# An antibody Fv against a MerR family regulator

The starting design is an antibody Fv modelled against a bacterial MerR family DNA-binding transcriptional regulator. All structures and binding effects described here are computed, and none is measured in a laboratory.

Target: MGNDVTPLTLGNYLTVGEAAETLGVSRSTLRNWDKAGKLKPYRHPVNGYRLYSRNELETLLKVVQSTQ

Starting design: VH: QVQLVESGGGLVKPGGSLRLSCAASGFTFSKKAMNWVRQAPGKGLEWVGRIRSKARGGTTDHAAPVKGRFAISRDDSENTLYLQMNSLKTEDTAVYYCTTLDLNLNSASLSLFDVWGQGTMVTVSS VL: DIQMTQSPSSLSASVGDRVTITCRAGQSVDRYLNWYQQKPGKAPKLLIYAASYLQSGVPSRFSGSGSGTDFTLTISSLQREDFATYYCQQFDYGTSFGGGTKVEIK

The two are predicted to dock like this:
């Protein structure tokens, strides 16, 4: 996996709007987390839009569920 | 101001019982899962069990060594967590901590609410 | 209960050294793993959650990585205040702690 590039597919990634809806937070909260280095999105190679890994968001949701 | 305080530890003979209490203040206790963690003198941390919030069904889980002997309960009106320990064994000798973790997605930072009490010592000895 | 194996059980290092501690789960726990620091006579303190998220207030010299069964806590430049015992904890299926790694300065 050192030199391999993981393919970017839409099924595995969410836009900032979709990620915000999934976590129950605002889009600005996600942007603040990005600026603070807390949750870094990928950037779409063509248009530069923020994309969030579905697996990473599911990890955060699991943390939420495990603390309640 | 946020605080967890354990009490009820002491010396008990094998086969005996104790009830530990954990008083919570400075946060919304009723919305948090609560845990008991113990540490035998000079040894590592050992999870004892968890009770979920009422909203998550109030269900409990226990580590295998204590299952069937220990029972976790909570009283949300008193902000208090309990650990009922029955059929105590010498290997139950430990400092018992209550603790909680909670992820606050509404904050500007992505961090957990990490709170531990000071612990209460339980000694099981003849 | 998922068995968690930490290594080493203890180590000695000098201030400024890079320290690496590993934790191996008996089965995959995905990324559902925390790291705690405990100093003598004190309750544990959360350092890293979900394998790689740095808890607020924890110095950036601490970092975590891994997924599945193999996890690493790294201290990039050991400080005098980092003398402590470190524990991993999985929370995927139930919860369990590793046996701990004692870090001694010297």
């Amino acid at each position: 996996m050192g030199n391999d590039v993981t393919p970017l597919t839409l099924g595995n990634y969410l836009t900032v709007g979709e990620a915000a809806e999934t976590l129950g937070v605002s889009r600005s909260t996600l942007r603040n987390w990005d600026k603070a280095g807390k949750l870094k999105p990928y950037r779409h190679p063509v248009n530069g839009y923020r994309l969030y890994s579905r697996n990473e968001l599911e990890t955060l949701l699991k943390v939420v569920q495990s603390t309640q | 101001q946020v605080q967890l305080v354990e009490s009820g530890g002491g010396l008990v003979k094998p086969g005996g019982s104790l009830r530990l209490s954990c008083a919570a203040s400075g946060f919304t206790f009723s919305k948090k899962a609560m845990n008991w963690v113990r540490q035998a003198p000079g040894k590592g941390l050992e999870w004892v069990g968890r009770i979920r919030s009422k909203a998550r069904g109030g269900t409990t889980d226990h580590a295998a060594p204590v299952k069937g002997r220990f029972a976790i309960s909570r009283d949300d009106s008193e902000n208090t967590l309990y650990l009922q320990m029955n059929s105590l064994k010498t290997e139950d000798t430990a400092v018992y901590y209550c603790t909680t973790l909670d992820l606050n997605l509404n904050s500007a930072s992505l961090s957990l609410f990490d709170v531990w009490g000071q612990g209460t010592m339980v000694t099981v000895s003849s | 209960d998922i068995q968690m194996t930490q290594s080493p059980s203890s180590l000695s290092a000098s201030v400024g050294d890079r320290v690496t501690i590993t934790c191996r789960a008996g089965q995959s726990v995905d990324r559902y793993l925390n790291w705690y620091q405990q100093k003598p006579g004190k309750a544990p303190k959360l350092l890293i959650y979900a394998a790689s998220y740095l808890q607020s207030g924890v110095p950036s010299r601490f970092s975590g990585s891994g997924s599945g069964t193999d996890f690493t806590l790294t201290i990039s430049s050991l400080q005098r205040e980092d003398f402590a015992t470190y524990y991993c904890q999985q929370f995927d299926y139930g919860t369990s702690f590793g046996g701990g790694t004692k870090v001694e300065i010297k």

HC and LC mark the binder's heavy and light chains, each numbered sequentially; unprefixed residues belong to the target.

The Fv sits along the target's C-terminal helix. In CDR-H3, HC Leu103, Leu105 and Leu110 cover a hydrophobic patch of Trp33, Leu60, Val63 and Val64. HC Ala33, Arg52, Ser53 and Arg56 gather around Thr67 and the terminal Gln68. The light chain lies farther back along the helix, where LC Asp92 forms a salt bridge with Lys62.

## Round 1: HC Leu101 to His, LC Tyr32 to Leu

This pair is predicted to improve binding and becomes the parent sequence. In CDR-L1, LC Leu32 keeps the tyrosine's contact with Lys62 but leaves Thr59. The Lys62 salt bridge passes from LC Asp92 to LC Asp30, perhaps because the smaller leucine makes room. HC His101, like its predecessor, only grazes Thr67.

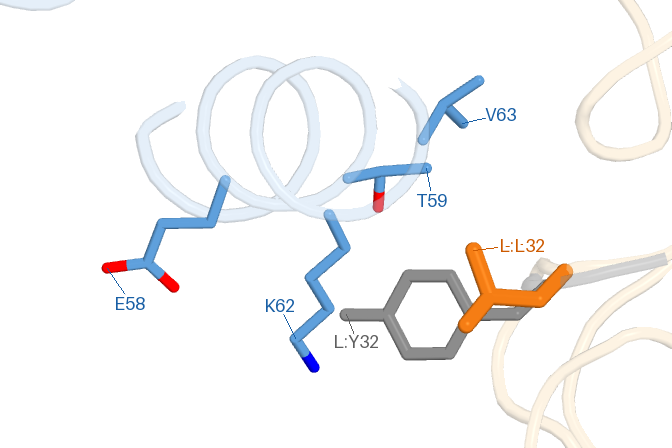
LC Tyr32 to Leu near Thr59, Lys62 and Val63, with the old side chain gray, the new one orange and target residues blue. Only one of the repeated predictions is pictured each time, with dashes for its possible hydrogen bonds; the text follows the consensus of the predictions, so the two can differ.

## Round 2: HC Arg52 to Tyr, HC His101 to Glu

Predicted affinity is far lower. In the parent sequence, HC Arg52 of CDR-H2 rests on Gln68 and HC His101 skims Thr67. The variant cannot be placed reliably, so its contacts offer no explanation.

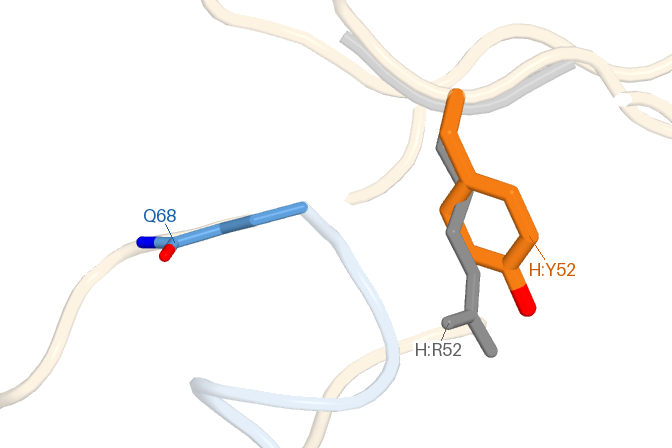
HC Arg52 to Tyr beside Gln68, with the variant laid onto the earlier pose.

## Round 3: HC Leu105 to Tyr, HC Leu110 to Val

The variant is predicted to bind much more weakly. Both positions still touch Trp33, but HC Tyr105 trades Val64 for Val25, and the shorter HC Val110 misses Leu60. CDR-H3 gains backbone hydrogen bonds to Asn32 and Trp33, which apparently cannot replace its hydrophobic hold on the C-terminal helix.

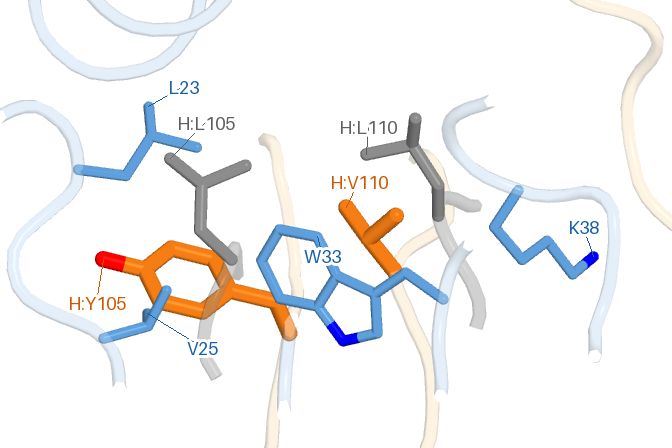
HC Leu105 to Tyr and HC Leu110 to Val near Val25, Trp33 and Lys38, with the old binder laid onto the new pose.

## Round 4: HC Arg52 to Glu, HC Ser107 to Phe

These mutations are expected to reduce affinity sharply. One reverses the charge beside Gln68; the other puts a bulky ring where serine brushed Thr29 and Trp33. No dependable pose emerges to show which matters.

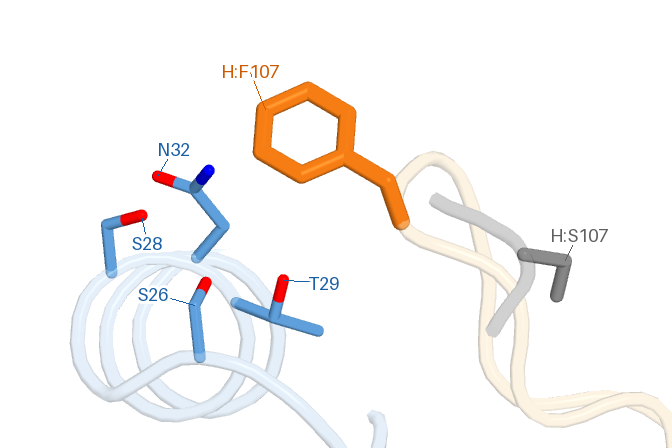
HC Ser107 to Phe near Ser26, Ser28, Thr29 and Asn32.

## Round 5: HC His101 to Leu, LC Asp30 to Gly

Predicted affinity is about unchanged, and the parent sequence stays. HC Leu101 sits closer against Thr67, while glycine gives up the Lys62 salt bridge. Hydrogen bonds from HC Ala33 and HC Ser53 to the target's tail also disappear. Either the effects cancel or these polar contacts contribute little.

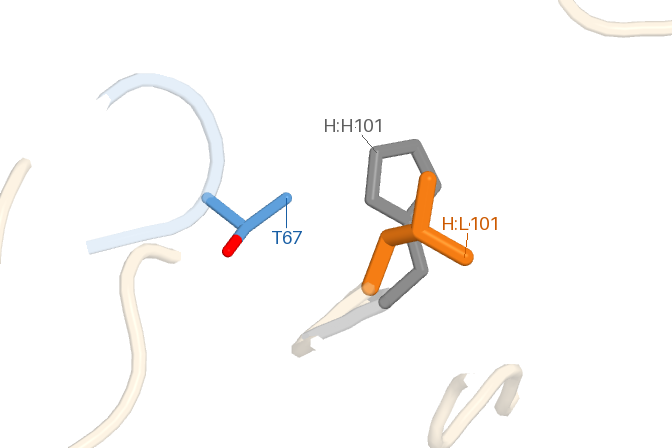
HC His101 to Leu beside Thr67.

## Round 6: HC Asp102 to Ser, HC Ser107 to Asp, LC Tyr53 to Phe

The new design is predicted to bind more tightly and is carried forward. In CDR-L2, LC Phe53 loses the hydrogen bond to Glu56 but still lies against Leu39, Glu56 and Leu60. HC Ser102 drops a hydrogen bond to Thr67, HC Asp107 only brushes Trp33, and the HC Ala108 backbone now bonds to Trp33. Shedding polar groups that are costly to bury may help, though no mutation is tested alone.

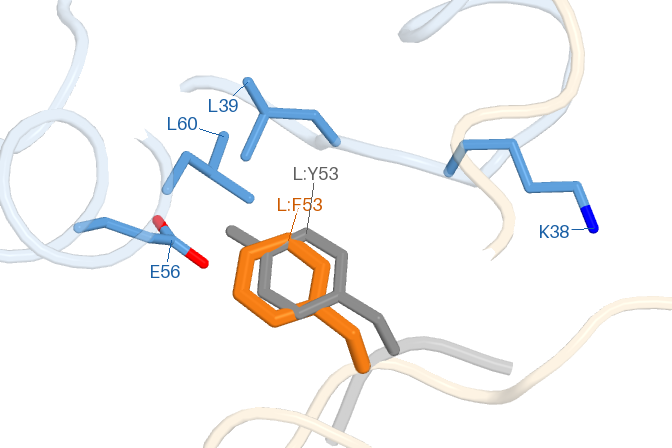
LC Tyr53 to Phe among Lys38, Leu39, Glu56 and Leu60.

## Round 7: LC Ala50 to Val, LC Asp92 to Tyr

Together these are expected to enhance affinity, giving a new parent sequence. LC Val50 rests against Val63, which alanine hardly reached, plausibly filling a hydrophobic gap. In CDR-L3, LC Tyr92 grazes Lys62, replacing an aspartate that no longer had a steady partner. CDR-H3 gains contacts with Asn32, Lys38 and Leu60, while LC Phe53 leaves Leu39 and Glu56.

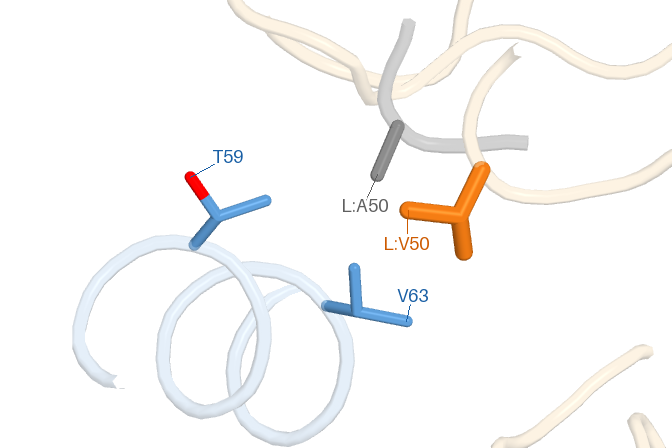
LC Ala50 to Val near Thr59 and Val63.

## Round 8: HC Leu103 to Val, LC Asp30 to Arg

This combination is predicted to impair binding severely. HC Val103 still touches Val63 and Val64, though it may fill the space less well. LC Arg30 loses the aspartate's hydrogen bond to Thr59 and salt bridge to Lys62, and its positive charge may be repelled by that lysine.

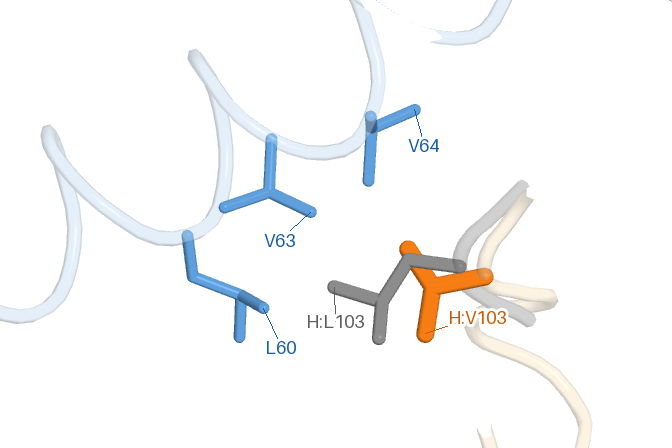
HC Leu103 to Val against Leu60, Val63 and Val64.

## Round 9: HC Arg52 to Thr, HC His101 to Phe, HC Leu105 to Met

Binding is predicted to stay much the same, so the mutations are not kept. The flexible HC Met105 retains Trp33 and Val64 and also reaches Leu23 and Val25. HC Phe101 maintains contact with Thr67, whereas HC Thr52 scarcely reaches Gln68. Arginine therefore seems not to be essential there.

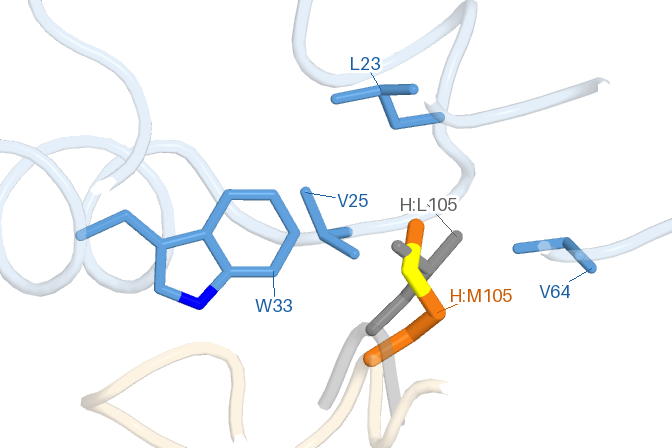
HC Leu105 to Met among Leu23, Val25, Trp33 and Val64.

## Round 10: HC Ala108 to Gln, HC Ser109 to Asn, LC Asp30 to Tyr

Predicted affinity is much lower. The enlarged CDR-H3 residues lose contact with Asn32 and the backbone hydrogen bond to Lys38, suggesting that this stretch fits best with small side chains. LC Tyr30 lies against Asn55, abandoning Thr59 and Lys62.

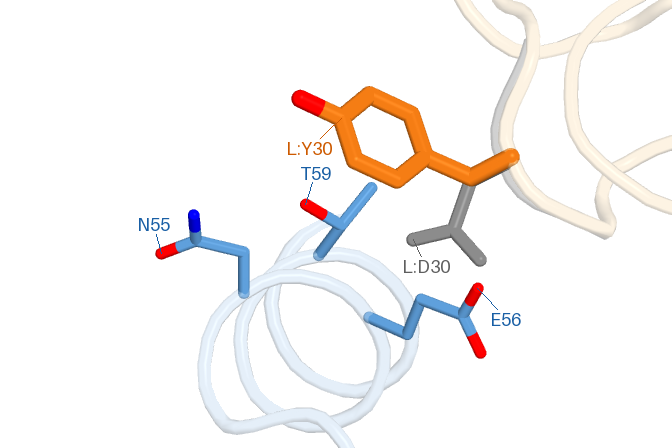
LC Asp30 to Tyr near Asn55, Glu56 and Thr59, with the old binder laid onto the new pose.

## Round 11: HC Ser102 to Leu, HC Leu103 to Lys, LC Leu54 to Gly

Far weaker binding is predicted. HC Lys103 shifts from Val63 toward Thr67 while staying on Val64, bringing a charge to a hydrophobic surface, probably at a cost. HC Leu102 and LC Gly54 lose faint contacts with Thr67 and Lys38 respectively, and CDR-H3's backbone hydrogen bonds to Trp33 and Lys38 vanish.

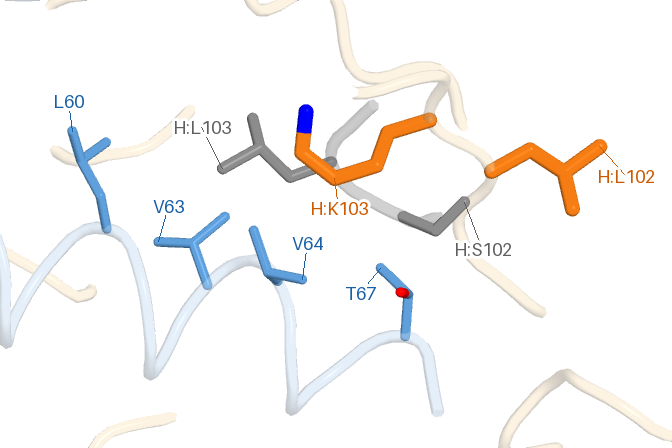
HC Leu103 to Lys and HC Ser102 to Leu near Val63, Val64 and Thr67.

## Round 12: HC Arg52 to Ser, HC Leu105 to Ile, HC Asp107 to Gln

A large reduction in affinity is expected. HC Ile105 keeps Val64 and reaches Leu23 and Leu60, but leaves Trp33. HC Gln107 also leaves Trp33, hydrogen bonding instead to Thr29 and the Ser26 backbone. HC Ser52 makes little contact with Gln68. The new bonds may not compensate for a looser hold on the tryptophan.

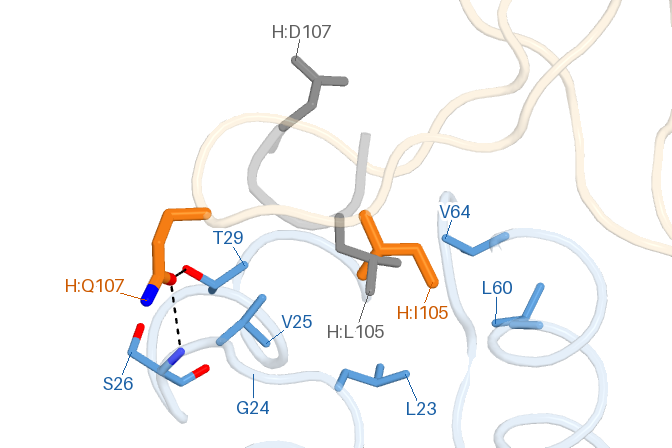
HC Leu105 to Ile and HC Asp107 to Gln near Leu23, Val25, Ser26, Thr29, Leu60 and Val64.

## Round 13: HC Asp107 to Gly, HC Leu110 to Arg

The pair is predicted to impair binding greatly. With no trustworthy pose, the cause is uncertain. Arginine replaces a leucine nestled among Trp33, Lys38 and Leu60, an unpromising site for positive charge, and glycine may loosen the backbone that bonded to Trp33.

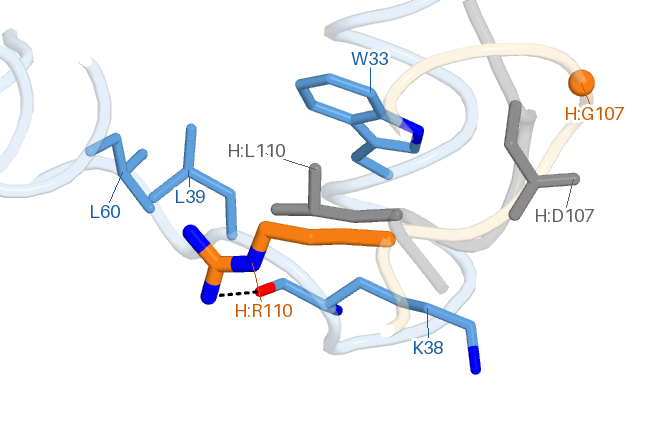
HC Leu110 to Arg and HC Asp107 to Gly near Trp33, Lys38, Leu39 and Leu60.

## Round 14: HC Leu103 to Phe, LC Leu32 to Tyr

This variant is predicted to bind far more weakly. HC Phe103 adds Leu60 to its contacts with Val63 and Val64, so more contact alone is not enough. The restored LC Tyr32 exchanges Val63 for Thr59 and may crowd out LC Asp30, which loses its bonds to Thr59 and Lys62.

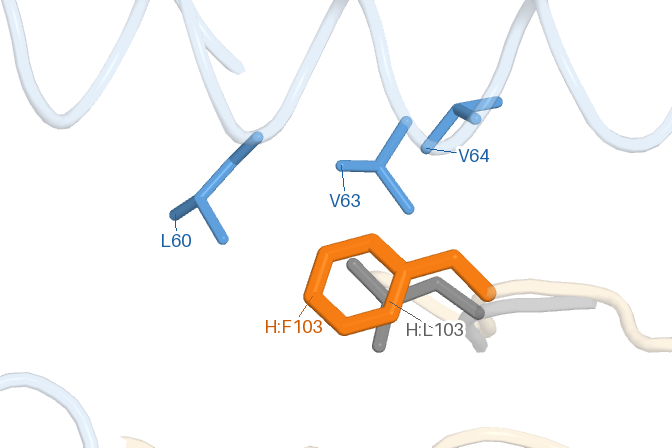
HC Leu103 to Phe against Leu60, Val63 and Val64.

## Round 15: LC Leu32 to Ser, LC Tyr92 to Phe

Here predicted affinity falls steeply. LC Ser32 no longer covers Lys62 and Val63, LC Val50 slips off Val63, and LC Asp30 again loses its bonds. LC Phe92 gains a backbone hydrogen bond to Lys62, but serine is probably too small to support this cluster.

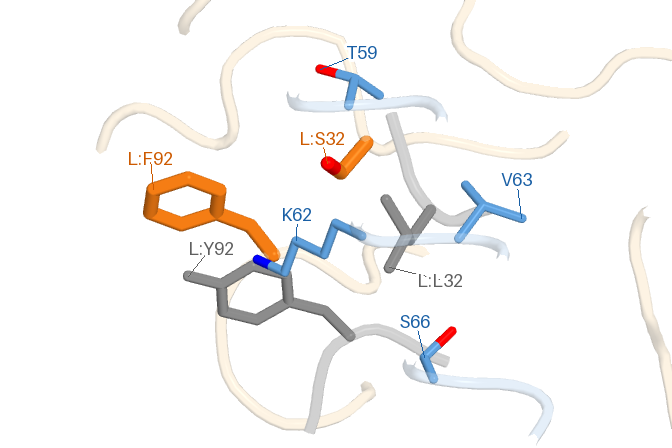
LC Leu32 to Ser and LC Tyr92 to Phe near Thr59, Lys62, Val63 and Ser66.

## The resulting design

The best design is the one from round 7, carrying HC His101, Ser102 and Asp107 with LC Leu32, Val50, Phe53 and Tyr92. It is predicted to bind far more tightly than the start, and its modelled interface is moderately confident.

Final design: VH: QVQLVESGGGLVKPGGSLRLSCAASGFTFSKKAMNWVRQAPGKGLEWVGRIRSKARGGTTDHAAPVKGRFAISRDDSENTLYLQMNSLKTEDTAVYYCTTHSLNLNDASLSLFDVWGQGTMVTVSS VL: DIQMTQSPSSLSASVGDRVTITCRAGQSVDRLLNWYQQKPGKAPKLLIYVASFLQSGVPSRFSGSGSGTDFTLTISSLQREDFATYYCQQFYYGTSFGGGTKVEIK

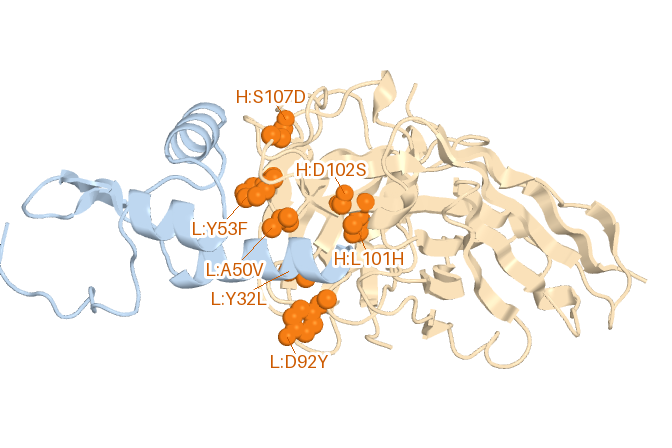
The final complex, with the target pale blue, the binder pale orange and side chains that differ from the start as orange spheres.

## What this target wants

The predictions favor medium-sized aliphatic side chains over Trp33, Leu60, Val63 and Val64: leucine at HC 103 and 110, and leucine or possibly methionine at HC 105, touching both Trp33 and Val64. LC Leu32, Val50 and Phe91 complete the cover over Val63.

At the rim, they favor small residues at HC 108 and 109, with the CDR-H3 backbone bonding to Trp33 and Lys38. LC Asp30 suits Thr59 and Lys62, although an earlier parent sequence tolerates glycine. HC 101, beside Thr67, accommodates histidine, leucine or phenylalanine.

They argue against positive charge on the hydrophobic patch or beside Lys62, against shrinking the central leucines or replacing them with aromatics, and against trading core packing for peripheral hydrogen bonds. Because every round combines mutations, these preferences for individual positions remain inferences.